# Mutating an antibody Fv against a Legionella DUF1840 protein

The target was a DUF1840 domain-containing protein from Legionella.

Target sequence: MLVKFVSDAYENIVMFEKVARELISMMGHSGEIPGALTEEQIPEALAMLQSALEKQRQAPSKQGFDDEEEEKPVSLSNRAFPLVNMLKSAAREKADVLWDFQ

Starting Fv, numbered sequentially along each chain: VH: EVQLVQSGAEVKKPGSSVKVSCKASGGSFNRFAISWVRQAPGQGLEWMGAILSIFGTANYAQKFQGRVTITADESTSTAYMELSSLRSEDTAVYYCARKARGGGRLAYWGQGTLVTVSS VL: NFMLTQPHSVSESPGKTVTISCTRSSGSIGLHTLQWYQQRPGSAPTTVIYEDSKRPSGVPDRFSGSIDSSSNSASLTISGLKTEDEADYYCQSKGGEIFFLIFGGGTKLTVL

This is the structural model for those sequences.
């Protein structure tokens, strides 16, 4: 299933449910879909998301060898980039962020 | 420019329902919340509820919970407010308003719709 | 839930300064943006102050807004009063729930 993120401070974002749930959890949110961050919650959520993404980028690889048979998935940091930008814009403009299944 | 145009005045009997429309033009509709605010004659502004039409998500003031239903139609850029079990004290001008980008400011207001409840 | 309390009416002479208060009953007033609206008879409200102290284009700088965290209140100050400033004024804030807005009870400003 697809999850849509909406804020009046940014363009809409759509991502796969699995990715959305992981990012929502990294924001320190309960993980409910549908869900929301009110404007006052956004600075902390952004900081938590950025911290969690940085820790994940620094984590050692789970596998010791490269699997050349499959195209490598886009990193979670790359998939998170639009949401990070939405949260930055929402923090500046004091806007809420909401999400629900598409 | 964002404009909100509301349906015309209505005269209603106690116990009936009213449904007021609010058509938006000149800007994005579905990603901005539309609030409904009423004002009884000689009284203040009273927030009733709002909808974000992209999700169909509505929230209502406690006073109106159970009597008010706020809906939207994305295809026509129109929000609706329906108030049931009308009483004489529901006589008021009903406004729709769209918030500004960011914050909590209601930047764009409809012209208002007078609903008169009388026997 | 919370309330925003305003004086019912204020009056002052042309050229003078008036301040209209707006006190929040619970929760910090500074946590959410605070708006002020002007409403003339028969018209929809218009914004005179948003985000505590900002003026929309076209609102003269004699309108100013401020927040006092210690009294949990906001103030709208109108200096150099003009007869055209005679109107009702409402403060407005956000609640903790999504979309939730609360208006103050309104203040009738009379310019004598």
């Amino acid at each position: 299933m697809l999850v849509k993120f909406v804020s009046d401070a940014y363009e809409n974002i759509v991502m796969f449910e699995k990715v959305a749930r992981e990012l929502i959890s990294m924001m320190g949110h309960s993980g409910e879909i549908p869900g929301a961050l009110t404007e006052e919650q956004i600075p902390e959520a952004l900081a938590m998301l950025q911290s969690a993404l940085e820790k994940q980028r620094q984590a050692p690889s789970k596998q010791g060898f490269d699997d050349e048979e499959e195209e490598k998935p886009v990193s979670l940091s790359n998939r998170a980039f639009p949401l990070v930008n939405m949260l930055k814009s929402a923090a500046r403009e004091k806007a809420d962020v909401l999400w629900d299944f598409q | 420019e964002v404009q909100l145009v509301q349906s015309g005045a209505e005269v209603k009997k106690p116990g009936s329902s009213v449904k007021v429309s609010c058509k938006a033009s000149g800007g994005s509709f579905n990603r901005f919340a539309i609030s409904w605010v009423r004002q009884a004659p000689g009284q203040g502004l009273e927030w009733m509820g709002a909808i974000l039409s992209i999700f169909g998500t509505a929230n209502y003031a406690q006073k109106f919970q159970g009597r008010v239903t706020i809906t939207a139609d994305e295809s026509t850029s129109t929000a609706y407010m329906e108030l049931s079990s009308l009483r004489s004290e529901d006589t008021a001008v009903y406004y729709c308003a769209r918030k500004a980008r960011g914050g909590g400011r209601l930047a764009y207001w409809g012209q208002g719709t007078l609903v008169t409840v009388s026997s | 839930n919370f309330m925003l309390t305003q004086p019912h009416s204020v009056s002052e002479s042309p050229g003078k300064t008036v301040t209209i208060s707006c006190t929040r009953s619970s929760g910090s007033i500074g946590l959410h943006t605070l708006q002020w609206y002007q409403q003339r008879p028969g018209s929809a409200p218009t914004t005179v102050i948003y985000e505590d102290s900002k003026r929309p284009s076209g609102v003269p700088d004699r309108f100013s807004g401020s927040i006092d965290s210690s009294s949990n209140s906001a103030s709208l100050t109108i200096s150099g009063l003009k007869t055209e400033d005679e109107a009702d004024y409402y403060c407005q804030s956000k609640g903790g729930e999504i979309f939730f807005l609360i208006f103050g009870g309104g203040t009738k400003l009379t310019v004598l």

All structures and outcomes here were model predictions, untested by experiment.

## The VH loops and the surface around target D8

The first design changed VH F to M at position 55 and VH R to N at position 101. F55 had rested against target strand residues K4, V6, L98, W99 and D100, while R101 had hydrogen-bonded to the target's A9 backbone and formed a salt bridge with E93. Predicted binding under these mutations was severely impaired. M55 reached only target L98, and N101 traded the salt bridge for a hydrogen bond and lost A9. Either the missing ring or the missing charge could have been responsible.

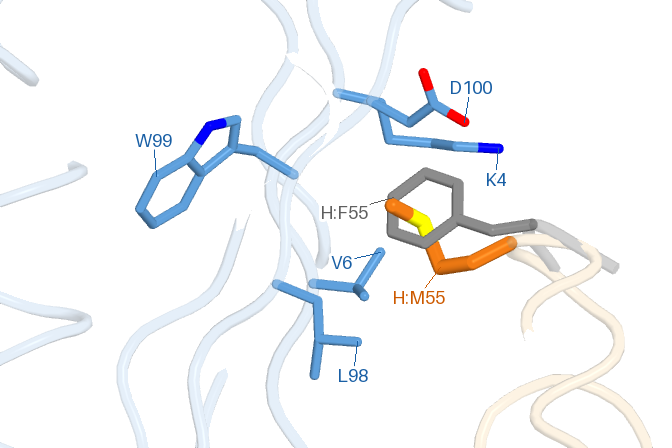
VH F (gray) to M (orange) at position 55, with target K4, V6, L98, W99 and D100 (blue). The close-ups each come from a single predicted structure, whose polar contacts are dashed; the discussion ignores those that don't recur across predictions.

Next came VH R to G at position 31, where the arginine had hydrogen-bonded to the backbone of target S7 and Y10 and touched D8. This variant's modelled binding fell far short of the current lead, still the starting Fv. No reliable pose emerged, plausibly because glycine had no side chain to hold that loop.

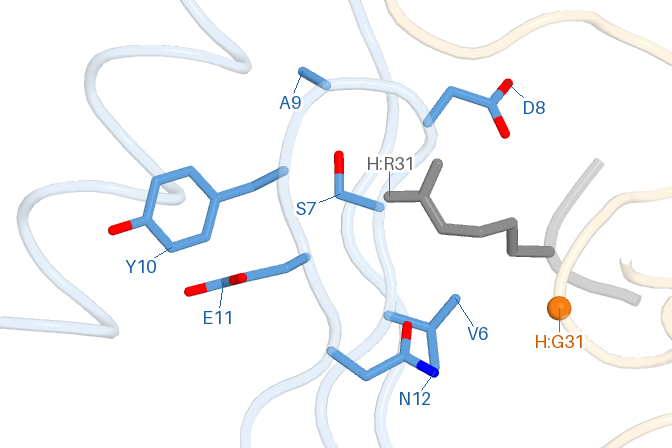
VH R to G at position 31, beside target V6 through N12.

The same arginine's contacts were tested by VH R to K at position 31. With lysine, the computed association seemed to improve, and this design became the current lead. K31 kept the bonds to target S7 and Y10 but no longer leaned on D8. Its compact ammonium group may have fitted among the backbone carbonyls better than a broad guanidinium.

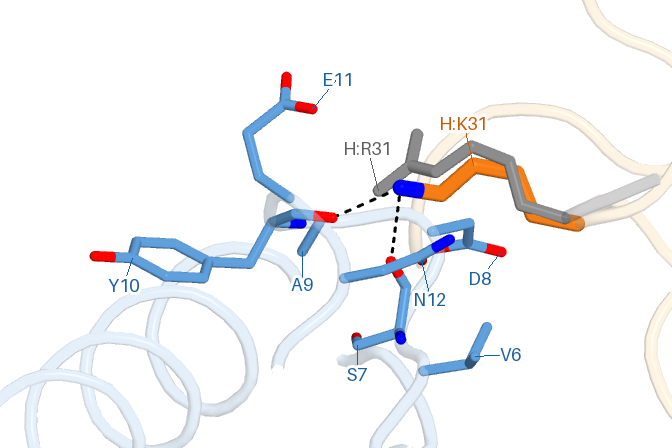
VH R to K at position 31, with target S7, D8, Y10 and their neighbors.

## The CDR3 loops and their neighbors

The next design paired VH K to R at position 99 with VL H to N at position 32. K99 had formed a salt bridge with target D8, while H32 had grazed target E39 and E40. So here was the deal with this variant: it was predicted to bind worse. R99 paired with target D96 instead, and VL N32 hydrogen-bonded to E40. Leaving D8 without its partner was a plausible cost, though neither mutation was isolated.

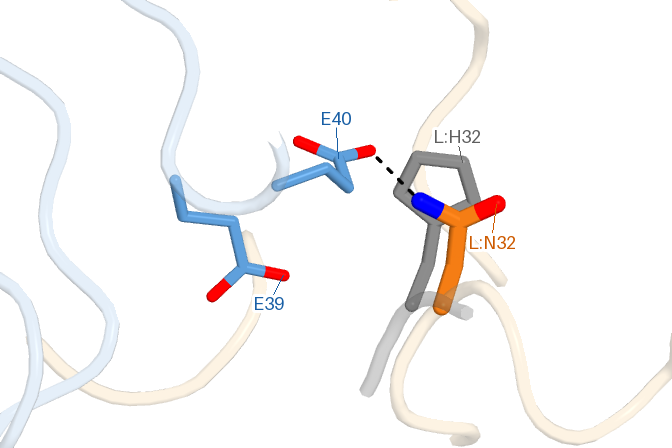
VL H to N at position 32, with target E39 and E40.

VH R to H at position 101 was then combined with VL I to W at position 98. R101 had held target A9 and E93, and I98 had lain against target D96 and L98. Incorporating both was expected to reduce affinity sharply. H101 only brushed target D8 and E93, W98 met target A36 and L98, and VL K94 lost its salt bridge to target E39. Histidine probably lacked reach and charge, while the bulky tryptophan may have disturbed its loop.

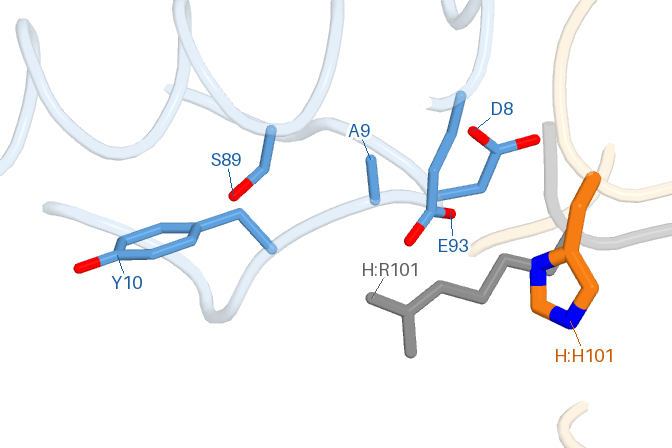
VH R to H at position 101, with target D8, A9 and E93.

Another design changed VL I to L at position 98 and VL F to L at position 100. I98 had touched target D96 and L98, whereas F100 had made no lasting contact. Predicted binding under this pair was improved, and both joined VH K31 in the current lead. The leucine at 98 kept the same partners and the one at 100 stayed off the target, so the contacts did not explain the gain.

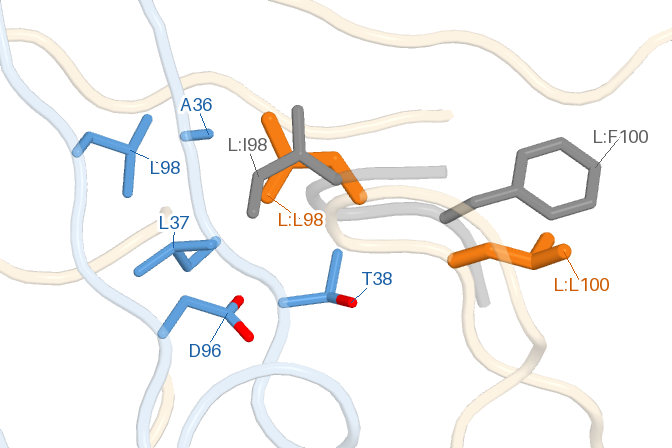
VL I to L at position 98 and F to L at position 100, with target A36, D96 and L98.

VH I to L at position 54 came with VH R to Y at position 101. I54 had sat against target V6, and R101 had spanned target A9 and E93. The variant's predicted binding greatly underperformed the current lead. The model found no dependable pose, so the cause was uncertain, though a neutral tyrosine could not have kept the salt bridge.

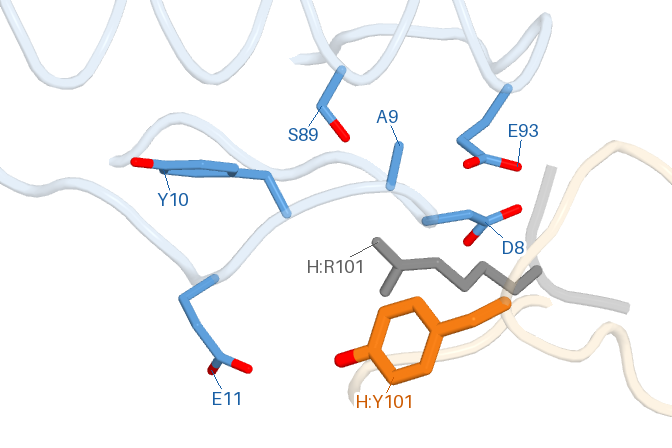
VH R to Y at position 101, with target D8, A9 and E93.

## CDR-L1 and the target's helices

The following design changed VL T to R at position 33, where the threonine had touched target K94. With arginine, the modelled association seemed to hold, and the current lead was kept. R33 lay along target E93 and K94 and hydrogen-bonded to the R92 and E93 backbone, but VH R101 lost its salt bridge to E93. The new contacts apparently only offset those lost.

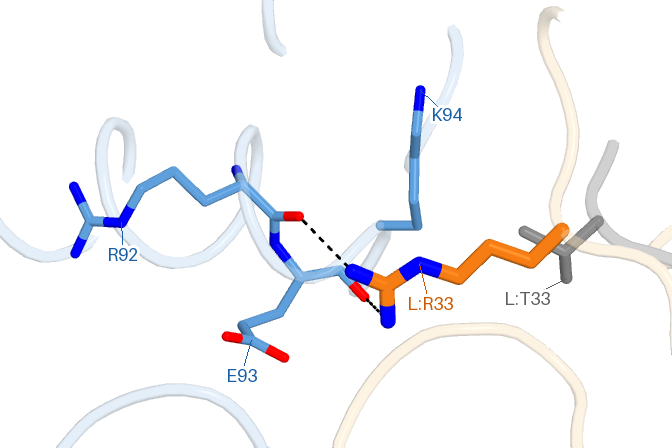
VL T to R at position 33, with target R92, E93 and K94.

VL L to T at position 31 replaced a leucine that had only skimmed target E39. The upshot for this variant was about the same predicted binding, and it was not carried forward. T31 also just skimmed E39, suggesting that this edge position contributed little.

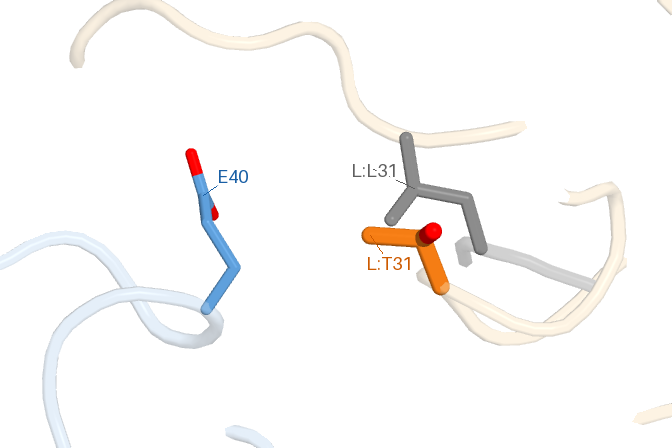
VL L to T at position 31, with target E40.

## CDR-H1, CDR-H2 and the target's strands

The next design changed VH N to S at position 30 and VH S to A at position 53. Neither old residue had engaged the target consistently. Incorporating the pair was predicted to boost affinity, and both entered the current lead. S30 and A53 made no steady contact either, leaving the gain unexplained. One possibility was an indirect effect on loop shape, since they adjoined the contact residues VH K31 and I54.

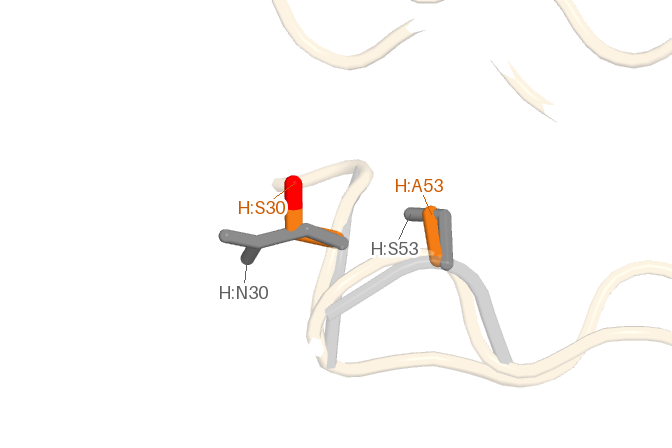
VH N to S at position 30 and S to A at position 53, with no target residue near enough to draw.

VH F to H at position 55 altered the ring that had covered target K4, V6, L98, W99 and D100. Computed binding under this single mutation was greatly impaired. H55 gained a hydrogen bond to the target's W99 backbone but packed only against L98 and W99, and VH K31 lost its bond to S7. A smaller, polar ring seemed a poor cover for this largely nonpolar patch.

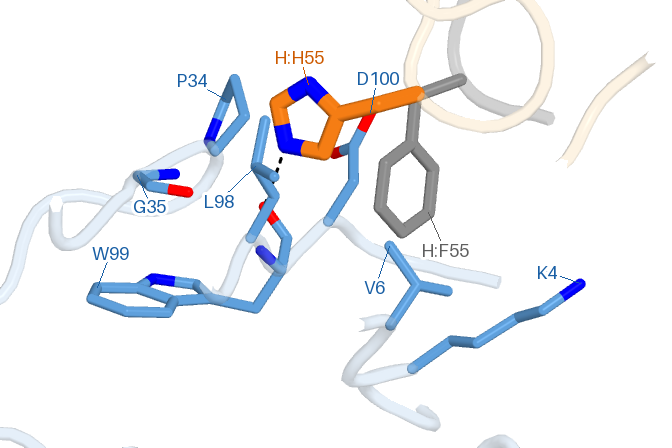
VH F to H at position 55, with target K4, V6, L98, W99 and D100.

## The acidic residues and the adjoining strand surface

VH K to M at position 99 was tried with VL H to N at position 32. K99 had paired with target D8, and in the current lead H32 had touched target E39 and hydrogen-bonded to E40. This variant's expected binding underperformed the current lead by a wide margin. M99 made no stable contact, while VL N32 kept only the E40 bond. As with the earlier arginine, D8 lost its salt bridge, but the VL mutation shared by both designs may also have contributed.

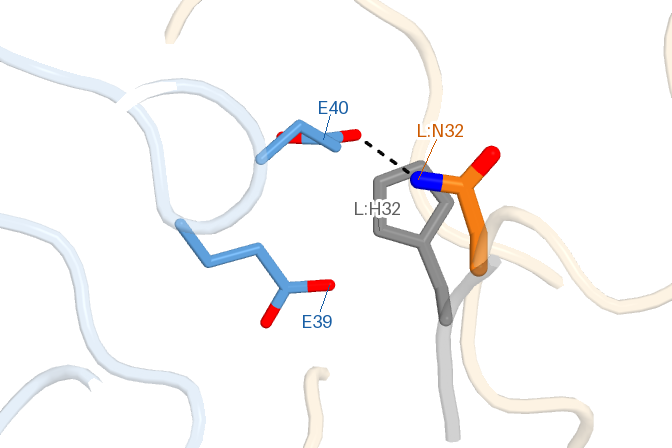
VL H to N at position 32, beside target E39 and E40.

Another design combined VH F to W at position 55 with VL F to Y at position 99. F55 had covered the strand patch, and F99 had grazed target D96 and L98. With these mutations, the predicted association seemed to deteriorate markedly. W55 kept the same partners and Y99 stayed marginal, but packing was lost between VH R101 and target E93, and between VL L98 and target L98. The added bulk may have nudged the interface out of register.

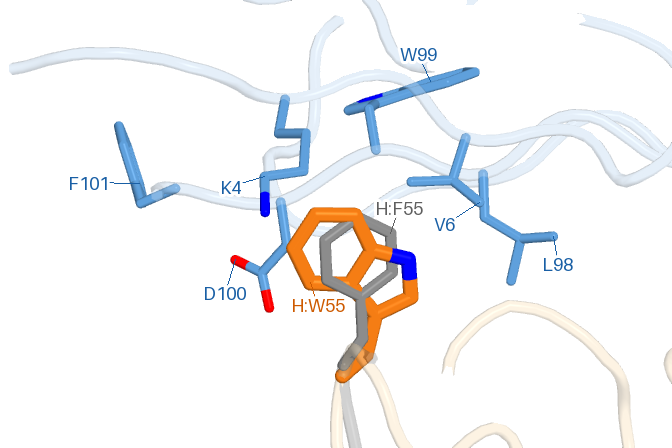
VH F to W at position 55, with target K4, V6 and L98 through F101.

VL L to T at position 31 then returned on the updated lead, where the leucine had lightly brushed target E39, E40 and K94. Here was the deal this time: the variant was predicted to bind about the same, and the leucine stayed. T31 brushed only E39, so the lost contacts were probably too faint to matter.

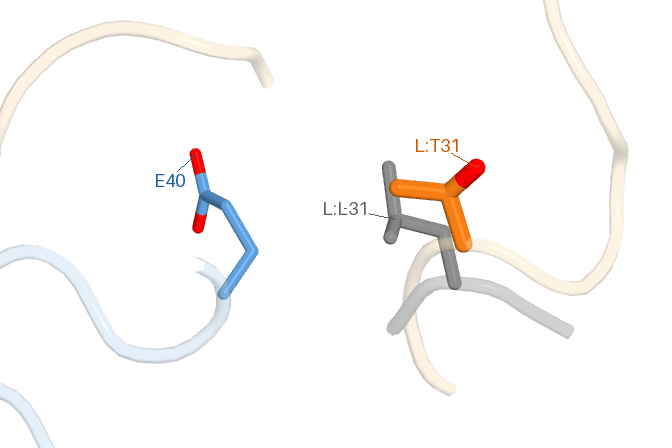
VL L to T at position 31, near target E40.

VL H to N at position 32 was next paired with VL K to H at position 94. H32 had engaged target E39 and E40, and VL K94 had formed salt bridges with target E39 and D96. Incorporating both was predicted to reduce affinity substantially. Both new residues hydrogen-bonded to E40, and H94 also to E39, but the salt bridges were gone. Largely neutral side chains likely served this acidic patch less well than a positive charge.

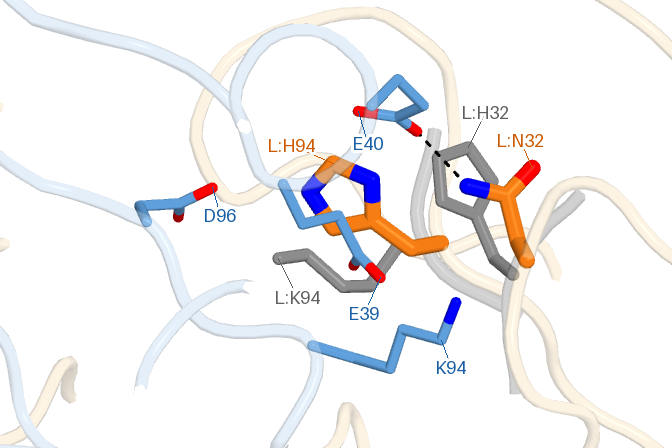
VL K to H at position 94 and H to N at position 32, with target E39, E40, K94 and D96.

VH F to N at position 32 replaced a ring that had rested on target D8. Modelled binding under this mutation was heavily impaired. The asparagine scarcely reached D8 and the pose shifted: VH K99 switched from target D8 to D96, and VH G102 and G103 lost backbone hydrogen bonds to D8 and E93, respectively. The ring had probably helped position D8 among its polar partners.

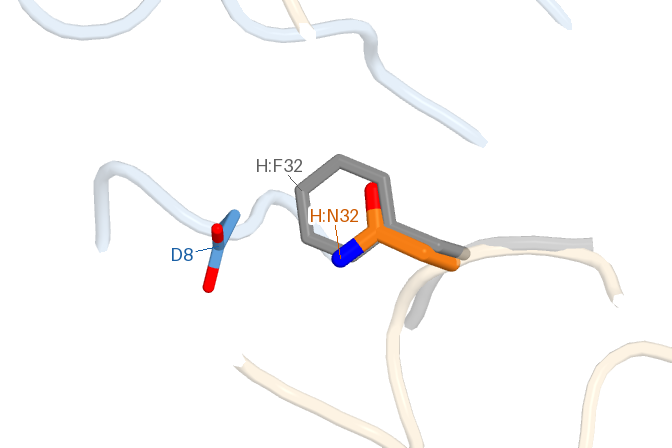
VH F to N at position 32, with target D8 and the old Fv laid onto the new pose.

## The whole interface

The best design carried VH S30, K31 and A53 with VL L98 and L100, and was predicted to bind far better than the starting Fv, with a confidently modelled interface.

Its sequence: VH: EVQLVQSGAEVKKPGSSVKVSCKASGGSFSKFAISWVRQAPGQGLEWMGAILAIFGTANYAQKFQGRVTITADESTSTAYMELSSLRSEDTAVYYCARKARGGGRLAYWGQGTLVTVSS VL: NFMLTQPHSVSESPGKTVTISCTRSSGSIGLHTLQWYQQRPGSAPTTVIYEDSKRPSGVPDRFSGSIDSSSNSASLTISGLKTEDEADYYCQSKGGELFLLIFGGGTKLTVL

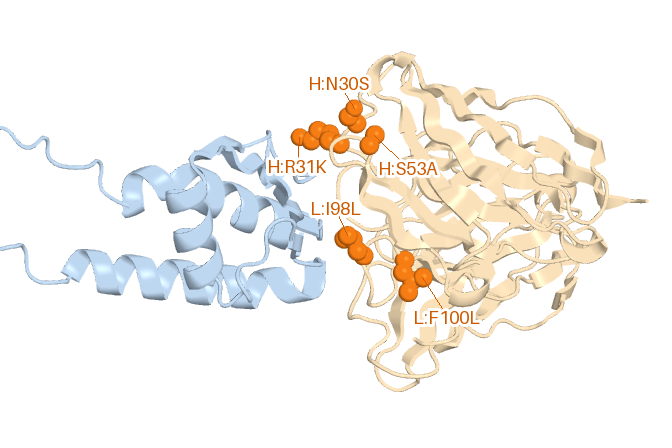
The whole complex, with the target pale blue, the Fv pale orange and the mutated side chains as orange spheres.

The predictions favored phenylalanine at VH 55 on the target's strands, flanked by aliphatic VH L52, VH I54 and VL L98. At the target's S7 to Y10 loop, they favored lysine at VH 31 to bond with the backbone and phenylalanine at VH 32 against D8. They also favored positive charges facing the target's acids: VH K99 at D8, VH R101 at E93, and VL K94 at E39 and D96, with VL H32 alongside. That evidence was less direct, since it came from paired mutations.

Predicted gains came from conservative changes, some outside the contact surface. The predictions argued against removing the VH 31 side chain, resizing the key aromatic rings or making them polar, and trading salt bridges or broad packing for an extra hydrogen bond.